User: The target is UPF0122 protein BBG48_002290 from Criibacterium bergeronii: MTRVFEMNELLDIYGGLLTEKQISIMNLYYQEDLSLAEISEMMDISRQAVYDSIKKSEKQLSNYDEVLHFKELTENTEKIKERLEEFLDSDTTNLNETQLSQLNDILKLFEKGD

The starting antibody Fv, numbered sequentially along each chain, is: VH: QVQLQESGPGLVKPSETLSLTCTVSGGLIFTRYYYLGWIRQPPGKGLEWIGSIYESGRTLYNPSLKSRVTISVDTSKNQFSLKMNSMTAADTAVYYCARTPRPTFHPLRGYRRSLRGYWGQGTLVTVSS VL: QSALTQPPSVSGAPGQRVAISCTGSSAKSGELYDIHWYQQLPRTAPKLLIYGDKKRASGVPDRFSGSQSGTSASLVITGLQPEDEADYFCQSRYRLKSVRVFGTGTKVTVL

Computed backbone of the complex, before any changes:
Amino acid sequence: MTRVFEMNELLDIYGGLLTEKQISIMNLYYQEDLSLAEISEMMDISRQAVYDSIKKSEKQLSNYDEVLHFKELTENTEKIKERLEEFLDSDTTNLNETQLSQLNDILKLFEKGD
Amino acid sequence: QVQLQESGPGLVKPSETLSLTCTVSGGLIFTRYYYLGWIRQPPGKGLEWIGSIYESGRTLYNPSLKSRVTISVDTSKNQFSLKMNSMTAADTAVYYCARTPRPTFHPLRGYRRSLRGYWGQGTLVTVSS
Amino acid sequence: QSALTQPPSVSGAPGQRVAISCTGSSAKSGELYDIHWYQQLPRTAPKLLIYGDKKRASGVPDRFSGSQSGTSASLVITGLQPEDEADYFCQSRYRLKSVRVFGTGTKVTVL
């Protein structure tokens, strides 16, 4: 798993805790793959300011996850959902309408927040 | 920026195997926010989902095609592939690869970046003797 | 699995509202889930408009909106423009089955 993949994962989890300026620079760098020079021109700030913002943001994101561990929580939650979906895709499942309705409601719990 | 490009033969003989490759450039082939897929469209007709593959390695196939379809990934080449056995004239279509947003659990409310879908240009595959 | 049902065509004058329905079969497989809407202009690849039932993809105007209830979904285009004349496809899974299926497609004509 690459540094870019890891940072995008943390940005997706914790980006809402960063300032709008930090989010903008991080998205341009990690999501749009712009160089420091390109971001500097676009946002009309020095290349050093861009670099400093990226480094500050990376440290903040890493520190958040060292305390909260939401990366692990997210990974475990997605794994649980996937295993439940695989169980439901099996032809050996013989559930009645009440059980199917209950499972539909359980799967909806993974959809909280958006 | 991420781009997808299909490659492979445009002509396949009946009963032979179609092999297509999708090359992903400008970004990683997998993230947990996207899945990869193959879709086809016979001339003048609608879209048909062939199958999808996820970062976990999970594959899903259209039940009507499942017996003759395989989707695989080569992460070292940033590519994924479609193999479809036993081609017939009914399989003549434009074949698209795509990288598509998927639902993911989000532990903090309020931050959701807008995602985009990525499609290749499509490649026409004709099945003819 | 059967294709999701869409009307074959809808039409409207510029500036008007049109709605496109997308309907699944009865609920053995649960509700429609993770609905995508695609726009296909003539002789081009499809373009994602809506994903996750109602989220607009990056770069899509806010006059496009999606909704879902039970086994039905809807794409609404407000302020209809000439460039909206295209084919529109829904694609979805059911919550209890992971395989995906496209709708039959709808041609939108701008009068």

Expert: All structures and binding effects described here are predicted rather than measured.

User: What would you expect from heavy-chain F30→V + L108→H?

Expert: Expect weaker binding, likely. Heavy-chain L108 nestles against target Y14, L17 and F70, whereas the more polar histidine rests on I13, possibly burying less hydrophobic surface. Heavy-chain V30 also gives up a faint contact with target F5. The starting design remains the parent sequence.

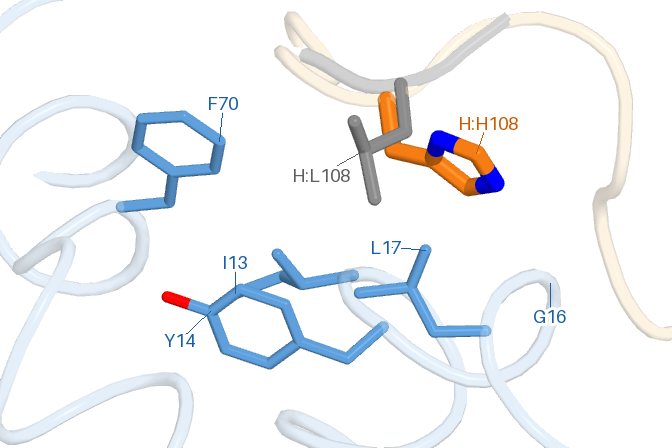
Heavy-chain L108→H near target I13, Y14, L17 and F70, with the old side chain gray, the new one orange and target residues blue. Each close-up shows one of several predicted models, with close polar atoms joined by dashes; only those that persist from model to model count as bonds in the text.

User: Heavy-chain E55→D + light-chain S98→D binds about as well as the parent sequence. True or false?

Expert: False; it is predicted to bind far worse. Light-chain S98 hydrogen-bonds to target D89, and aspartate replaces that bonding with an acid-to-acid contact. Heavy-chain D55 leaves target F5 and sits near E82. Charge repulsion plausibly hurts at both sites.

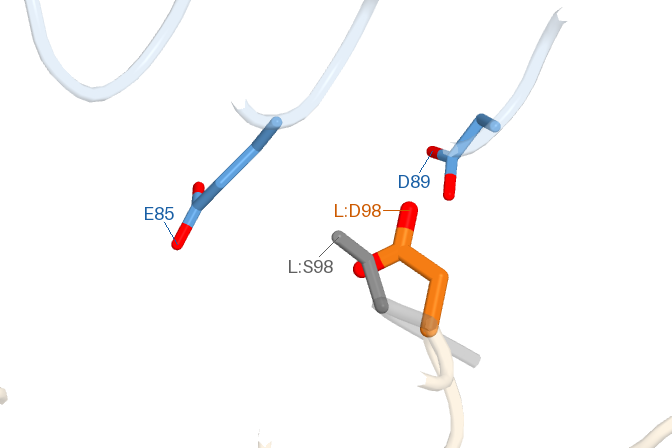
Light-chain S98→D beside target E85 and D89.

User: How does heavy-chain T31→S + R58→K stack up against the parent sequence?

Expert: Behind it in predicted binding. Heavy-chain R58 forms salt bridges with target E85, E86 and D89, which lysine loses, perhaps because it cannot span neighboring acids as arginine's broad tip can. Heavy-chain S31, lacking threonine's methyl group, also loosens the contact with target F5.

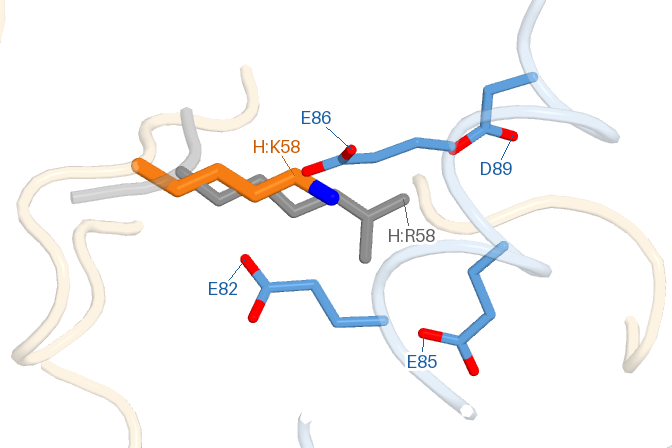
Heavy-chain R58→K facing target E82, E85, E86 and D89.

User: Is binding enhanced by heavy-chain S56→R + light-chain S98→H?

Expert: No, predicted binding is greatly diminished. Heavy-chain R56 turns a hydrogen bond with target E82 into a salt bridge, and light-chain H98 still bonds to target D89, though no longer through its backbone. Heavy-chain R58 loses its packing against target E82, and light-chain E31 its bond to target N104. Added bulk may disturb the fit despite the attractive chemistry.

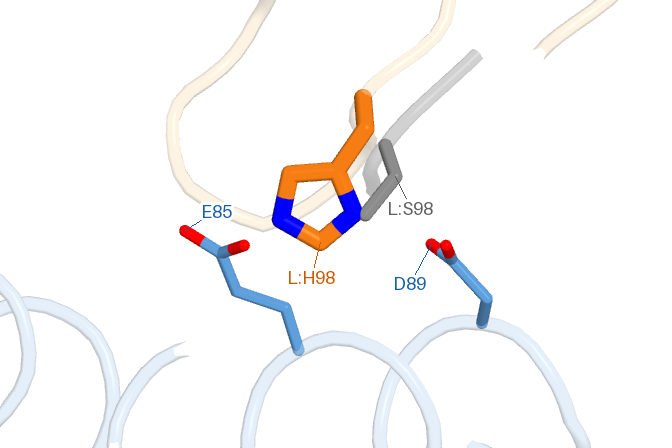
Light-chain S98→H beside target E85 and D89.

User: What should I expect from light-chain Y33→N + S98→N?

Expert: Expect weaker binding. Light-chain Y33 hydrogen-bonds to target K81 and lies against E111, while asparagine bonds only to E111. Light-chain N98 bonds to target E85 and D89 but loses serine's backbone bond to D89. The new polar contacts apparently do not compensate.

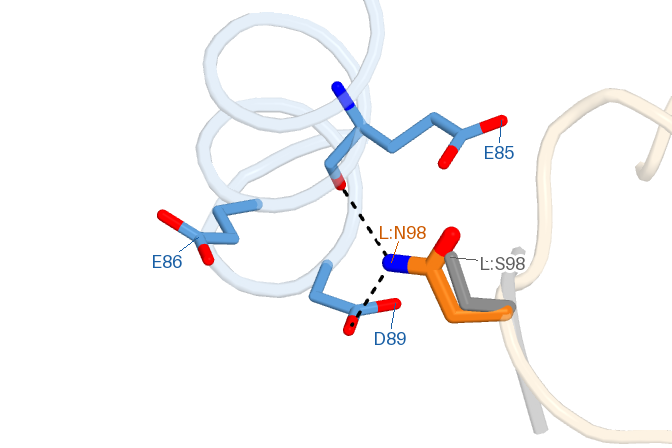
Light-chain S98→N near target E85, E86 and D89.

User: True or false: light-chain Y33→F + L96→I and the parent sequence bind about equally?

Expert: False; modelled binding is far worse. Without the hydroxyl, light-chain F33 cannot hydrogen-bond to target K81. Light-chain L96 fits against target L100, L103 and N104, but isoleucine, branching nearer the backbone, only grazes L100 and N104. Either conservative mutation could be responsible.

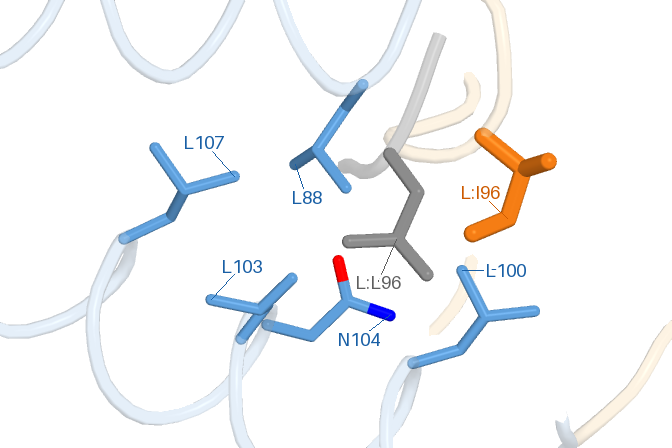
Light-chain L96→I near target L100, L103 and N104.

User: Where does heavy-chain H106→N + light-chain E31→K stand against the parent sequence?

Expert: Roughly level in the predictions, so neither mutation is kept. Heavy-chain 106 moves from target D12 to K112 and G113. Light-chain 31 trades a salt bridge with target K108 and a backbone bond to N104 for a bridge with D105. Gains and losses may cancel.

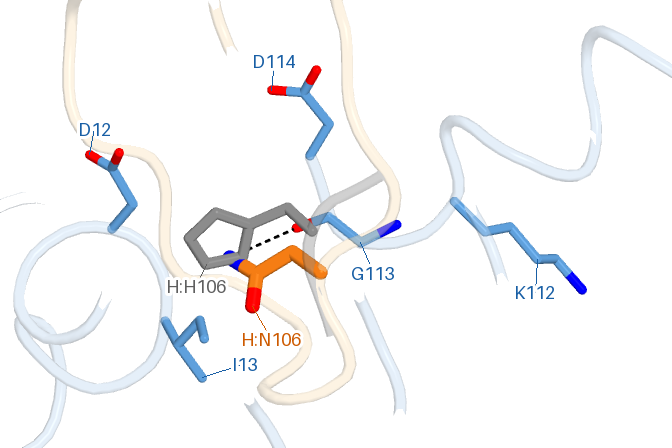
Heavy-chain H106→N among target D12, K112 and G113.

User: Does light-chain K55→Y + S98→R enhance binding?

Expert: No, computed binding is diminished. Light-chain Y55 hydrogen-bonds to target D114, which lysine hardly reaches, and light-chain R98 replaces serine's hydrogen bonding to target D89 with a salt bridge. These contacts do not readily explain the decline, though light-chain L96 loses its packing against target N104.

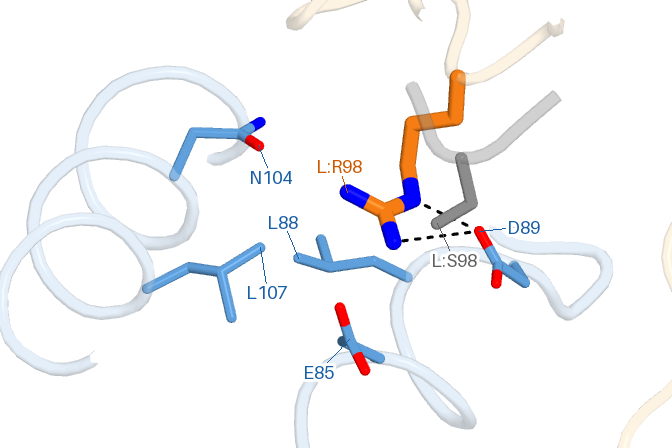
Light-chain S98→R near target L88 and D89, with the old binder overlaid on the new pose.

User: What would you expect with heavy-chain F30→I + light-chain E31→I?

Expert: Expect weaker binding, likely. Heavy-chain 30 only brushes target F5 either way. Light-chain I31 rests on target S101, abandoning glutamate's links to N104 and K108, while light-chain Y33 loses target K81 and E111. This suggests, without isolating it, a cost in the light-chain loop.

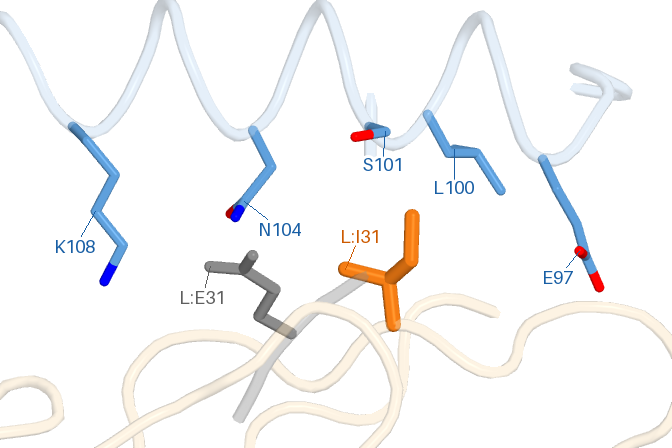
Light-chain E31→I near target S101, N104 and K108.

User: Heavy-chain L28→P + light-chain E31→D binds about as well as the parent sequence. True or false?

Expert: False; this mutant is predicted to bind better and becomes the parent sequence. Light-chain D31 loses the salt bridge to target K108 but adds a side-chain hydrogen bond to N104 while retaining the backbone one. Light-chain K28 now meets target L100, and heavy-chain P28 sheds only marginal contacts with target T2 and F5. The shorter acid may seat its loop better, although proline could also contribute.

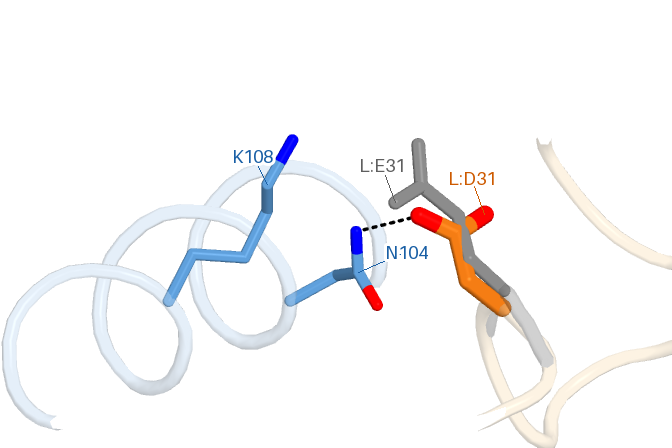
Light-chain E31→D beside target N104 and K108.

User: How does heavy-chain E55→Y + light-chain K97→R stack up against this new parent sequence?

Expert: Behind it, by prediction. Heavy-chain E55 has no stable target contact here, and tyrosine gains a hydrogen bond to target E78. Light-chain R97, however, loses lysine's bond to the backbone of target L88, which may outweigh that gain.

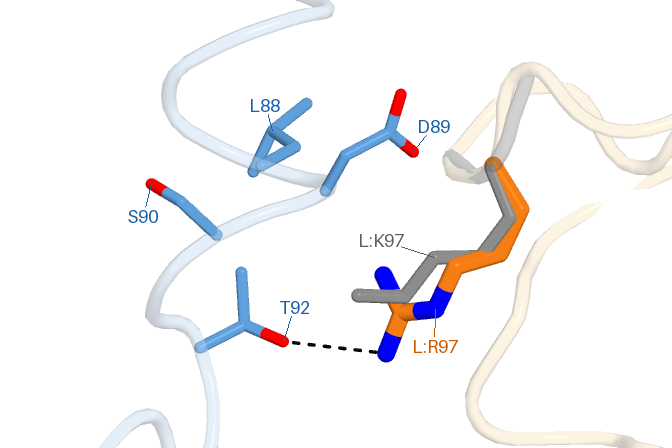
Light-chain K97→R near target L88, D89 and T92.

User: Is binding enhanced by heavy-chain R32→K + light-chain Y33→W?

Expert: No, it is predicted to diminish. Heavy-chain R32 forms salt bridges with target E9 and E78, but lysine keeps only E9. Light-chain W33 lies against target K81 and bonds to E111, losing tyrosine's hydrogen bond to K81. Preserving charge and aromaticity seems insufficient for this pair.

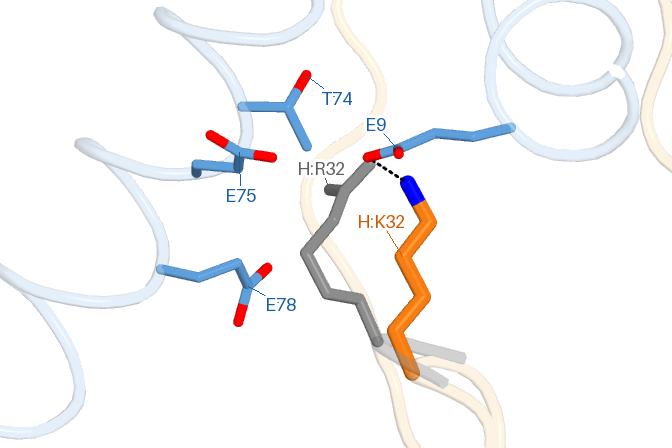
Heavy-chain R32→K near target E9 and E78.

User: What should I expect from heavy-chain R32→H + S56→D?

Expert: Expect much weaker binding. Heavy-chain H32 touches target F5 and E9 without arginine's salt bridges. Heavy-chain D56 puts a negative charge where serine hydrogen-bonds to target E82, and heavy-chain R58 swaps its bridges to target E85 and D89 for E82. A less positive binder probably suits this acidic surface poorly.

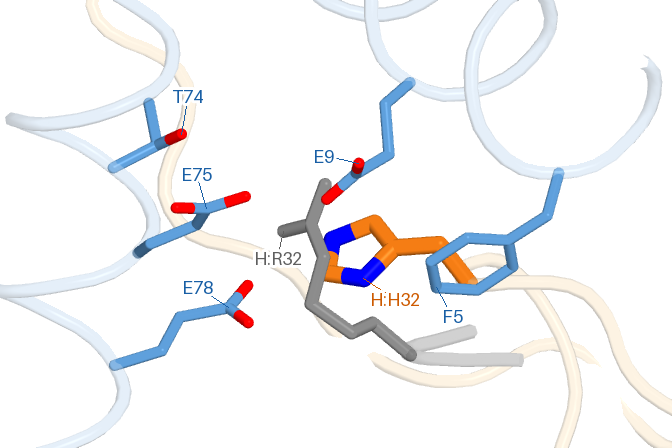
Heavy-chain R32→H near target F5, E9 and E78.

User: True or false: heavy-chain E55→Y + H106→P and the parent sequence bind about equally?

Expert: False; the mutant binds better in the predictions and becomes the parent sequence. Where glutamate makes no lasting contact, heavy-chain Y55 lies against target M1 and F5 and hydrogen-bonds to the backbone of M1 and T2. Heavy-chain P106 stays against target D12 and I13 without histidine's hydrogen bonds. The pose shifts, bringing heavy-chain R32 onto target F5, N8 and E9 and taking heavy-chain L108 off target Y14 and L17. Since the same tyrosine appears in an earlier losing mutant, its value may depend on the accompanying mutation.

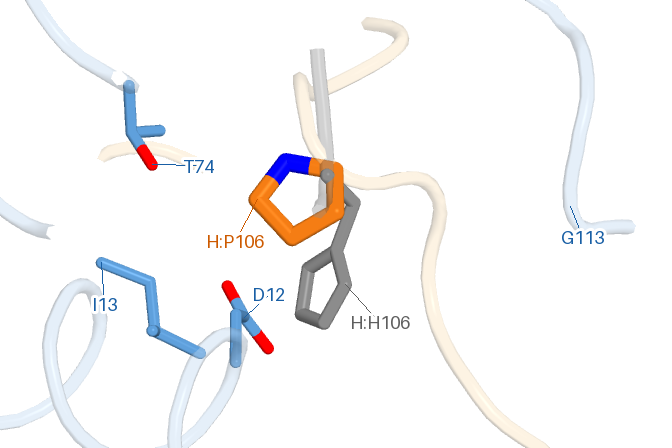
Heavy-chain H106→P beside target D12 and I13.

User: How does heavy-chain P106→S + light-chain D31→E compare with that parent sequence?

Expert: Far behind it in modelled binding. Heavy-chain S106 loses proline's snug contact with target D12 and I13, and heavy-chain Y33 loses its bond to target D12. Light-chain E31 regains target K108 but drops the side-chain bond to N104. Proline's rigidity may help organize its loop, though the reversion could share the blame.

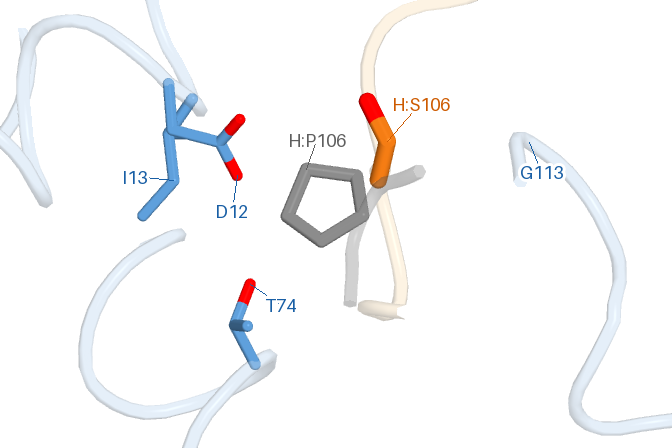
Heavy-chain P106→S near target D12, I13 and G113.

User: Does heavy-chain S56→H + light-chain R95→D enhance binding?

Expert: No, predicted binding falls sharply. Light-chain R95 lies along target N104, L107 and K108, hydrogen-bonding to N104 and pairing with E111; the short, oppositely charged aspartate holds none of these. Heavy-chain H56 loses serine's bond to target E82, and the pose shifts. Both losses probably matter.

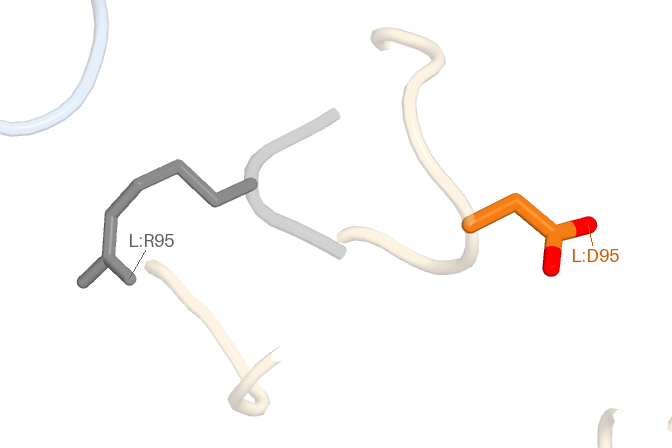
Light-chain R95→D, with the old binder overlaid on the new pose and no target residue close enough to draw.

User: Which design comes out best?

Expert: The one carrying heavy-chain L28→P + E55→Y + H106→P and light-chain E31→D. It has a confidently modelled interface and is predicted to bind far better than the start: VH: QVQLQESGPGLVKPSETLSLTCTVSGGPIFTRYYYLGWIRQPPGKGLEWIGSIYYSGRTLYNPSLKSRVTISVDTSKNQFSLKMNSMTAADTAVYYCARTPRPTFPPLRGYRRSLRGYWGQGTLVTVSS VL: QSALTQPPSVSGAPGQRVAISCTGSSAKSGDLYDIHWYQQLPRTAPKLLIYGDKKRASGVPDRFSGSQSGTSASLVITGLQPEDEADYFCQSRYRLKSVRVFGTGTKVTVL

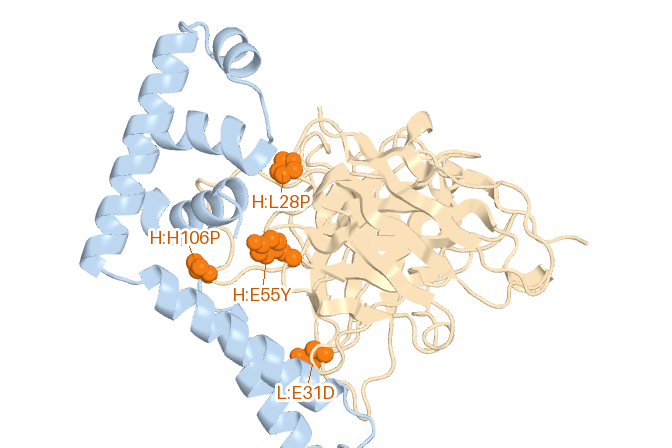
The final complex, with the target pale blue, the binder pale orange and the changed side chains as orange spheres.

User: What does this target want from a binder?

Expert: The predictions favor arginines facing its acids: heavy-chain R32 at target D12, heavy-chain R58 at target E85 and D89, and light-chain R95 at target E111. Alongside them they favor small hydrogen-bonding residues: heavy-chain S56 at target E82, light-chain S98 at target D89, and light-chain D31 at target N104.

For shape, they favor light-chain L96 against target L100 and L103, and heavy-chain Y55 together with P106 against target F5, D12 and I13. Light-chain Y33 and K97 add hydrogen bonds to target K81 and L88. Heavy-chain F105, Y111, R112 and R113 also carry the final interface, though no mutant probes them.

The predictions argue against placing acids beside target E82 or D89, enlarging either serine, or assuming that a similar side chain preserves a contact. Because every mutant pairs two mutations, each single-position preference remains an inference.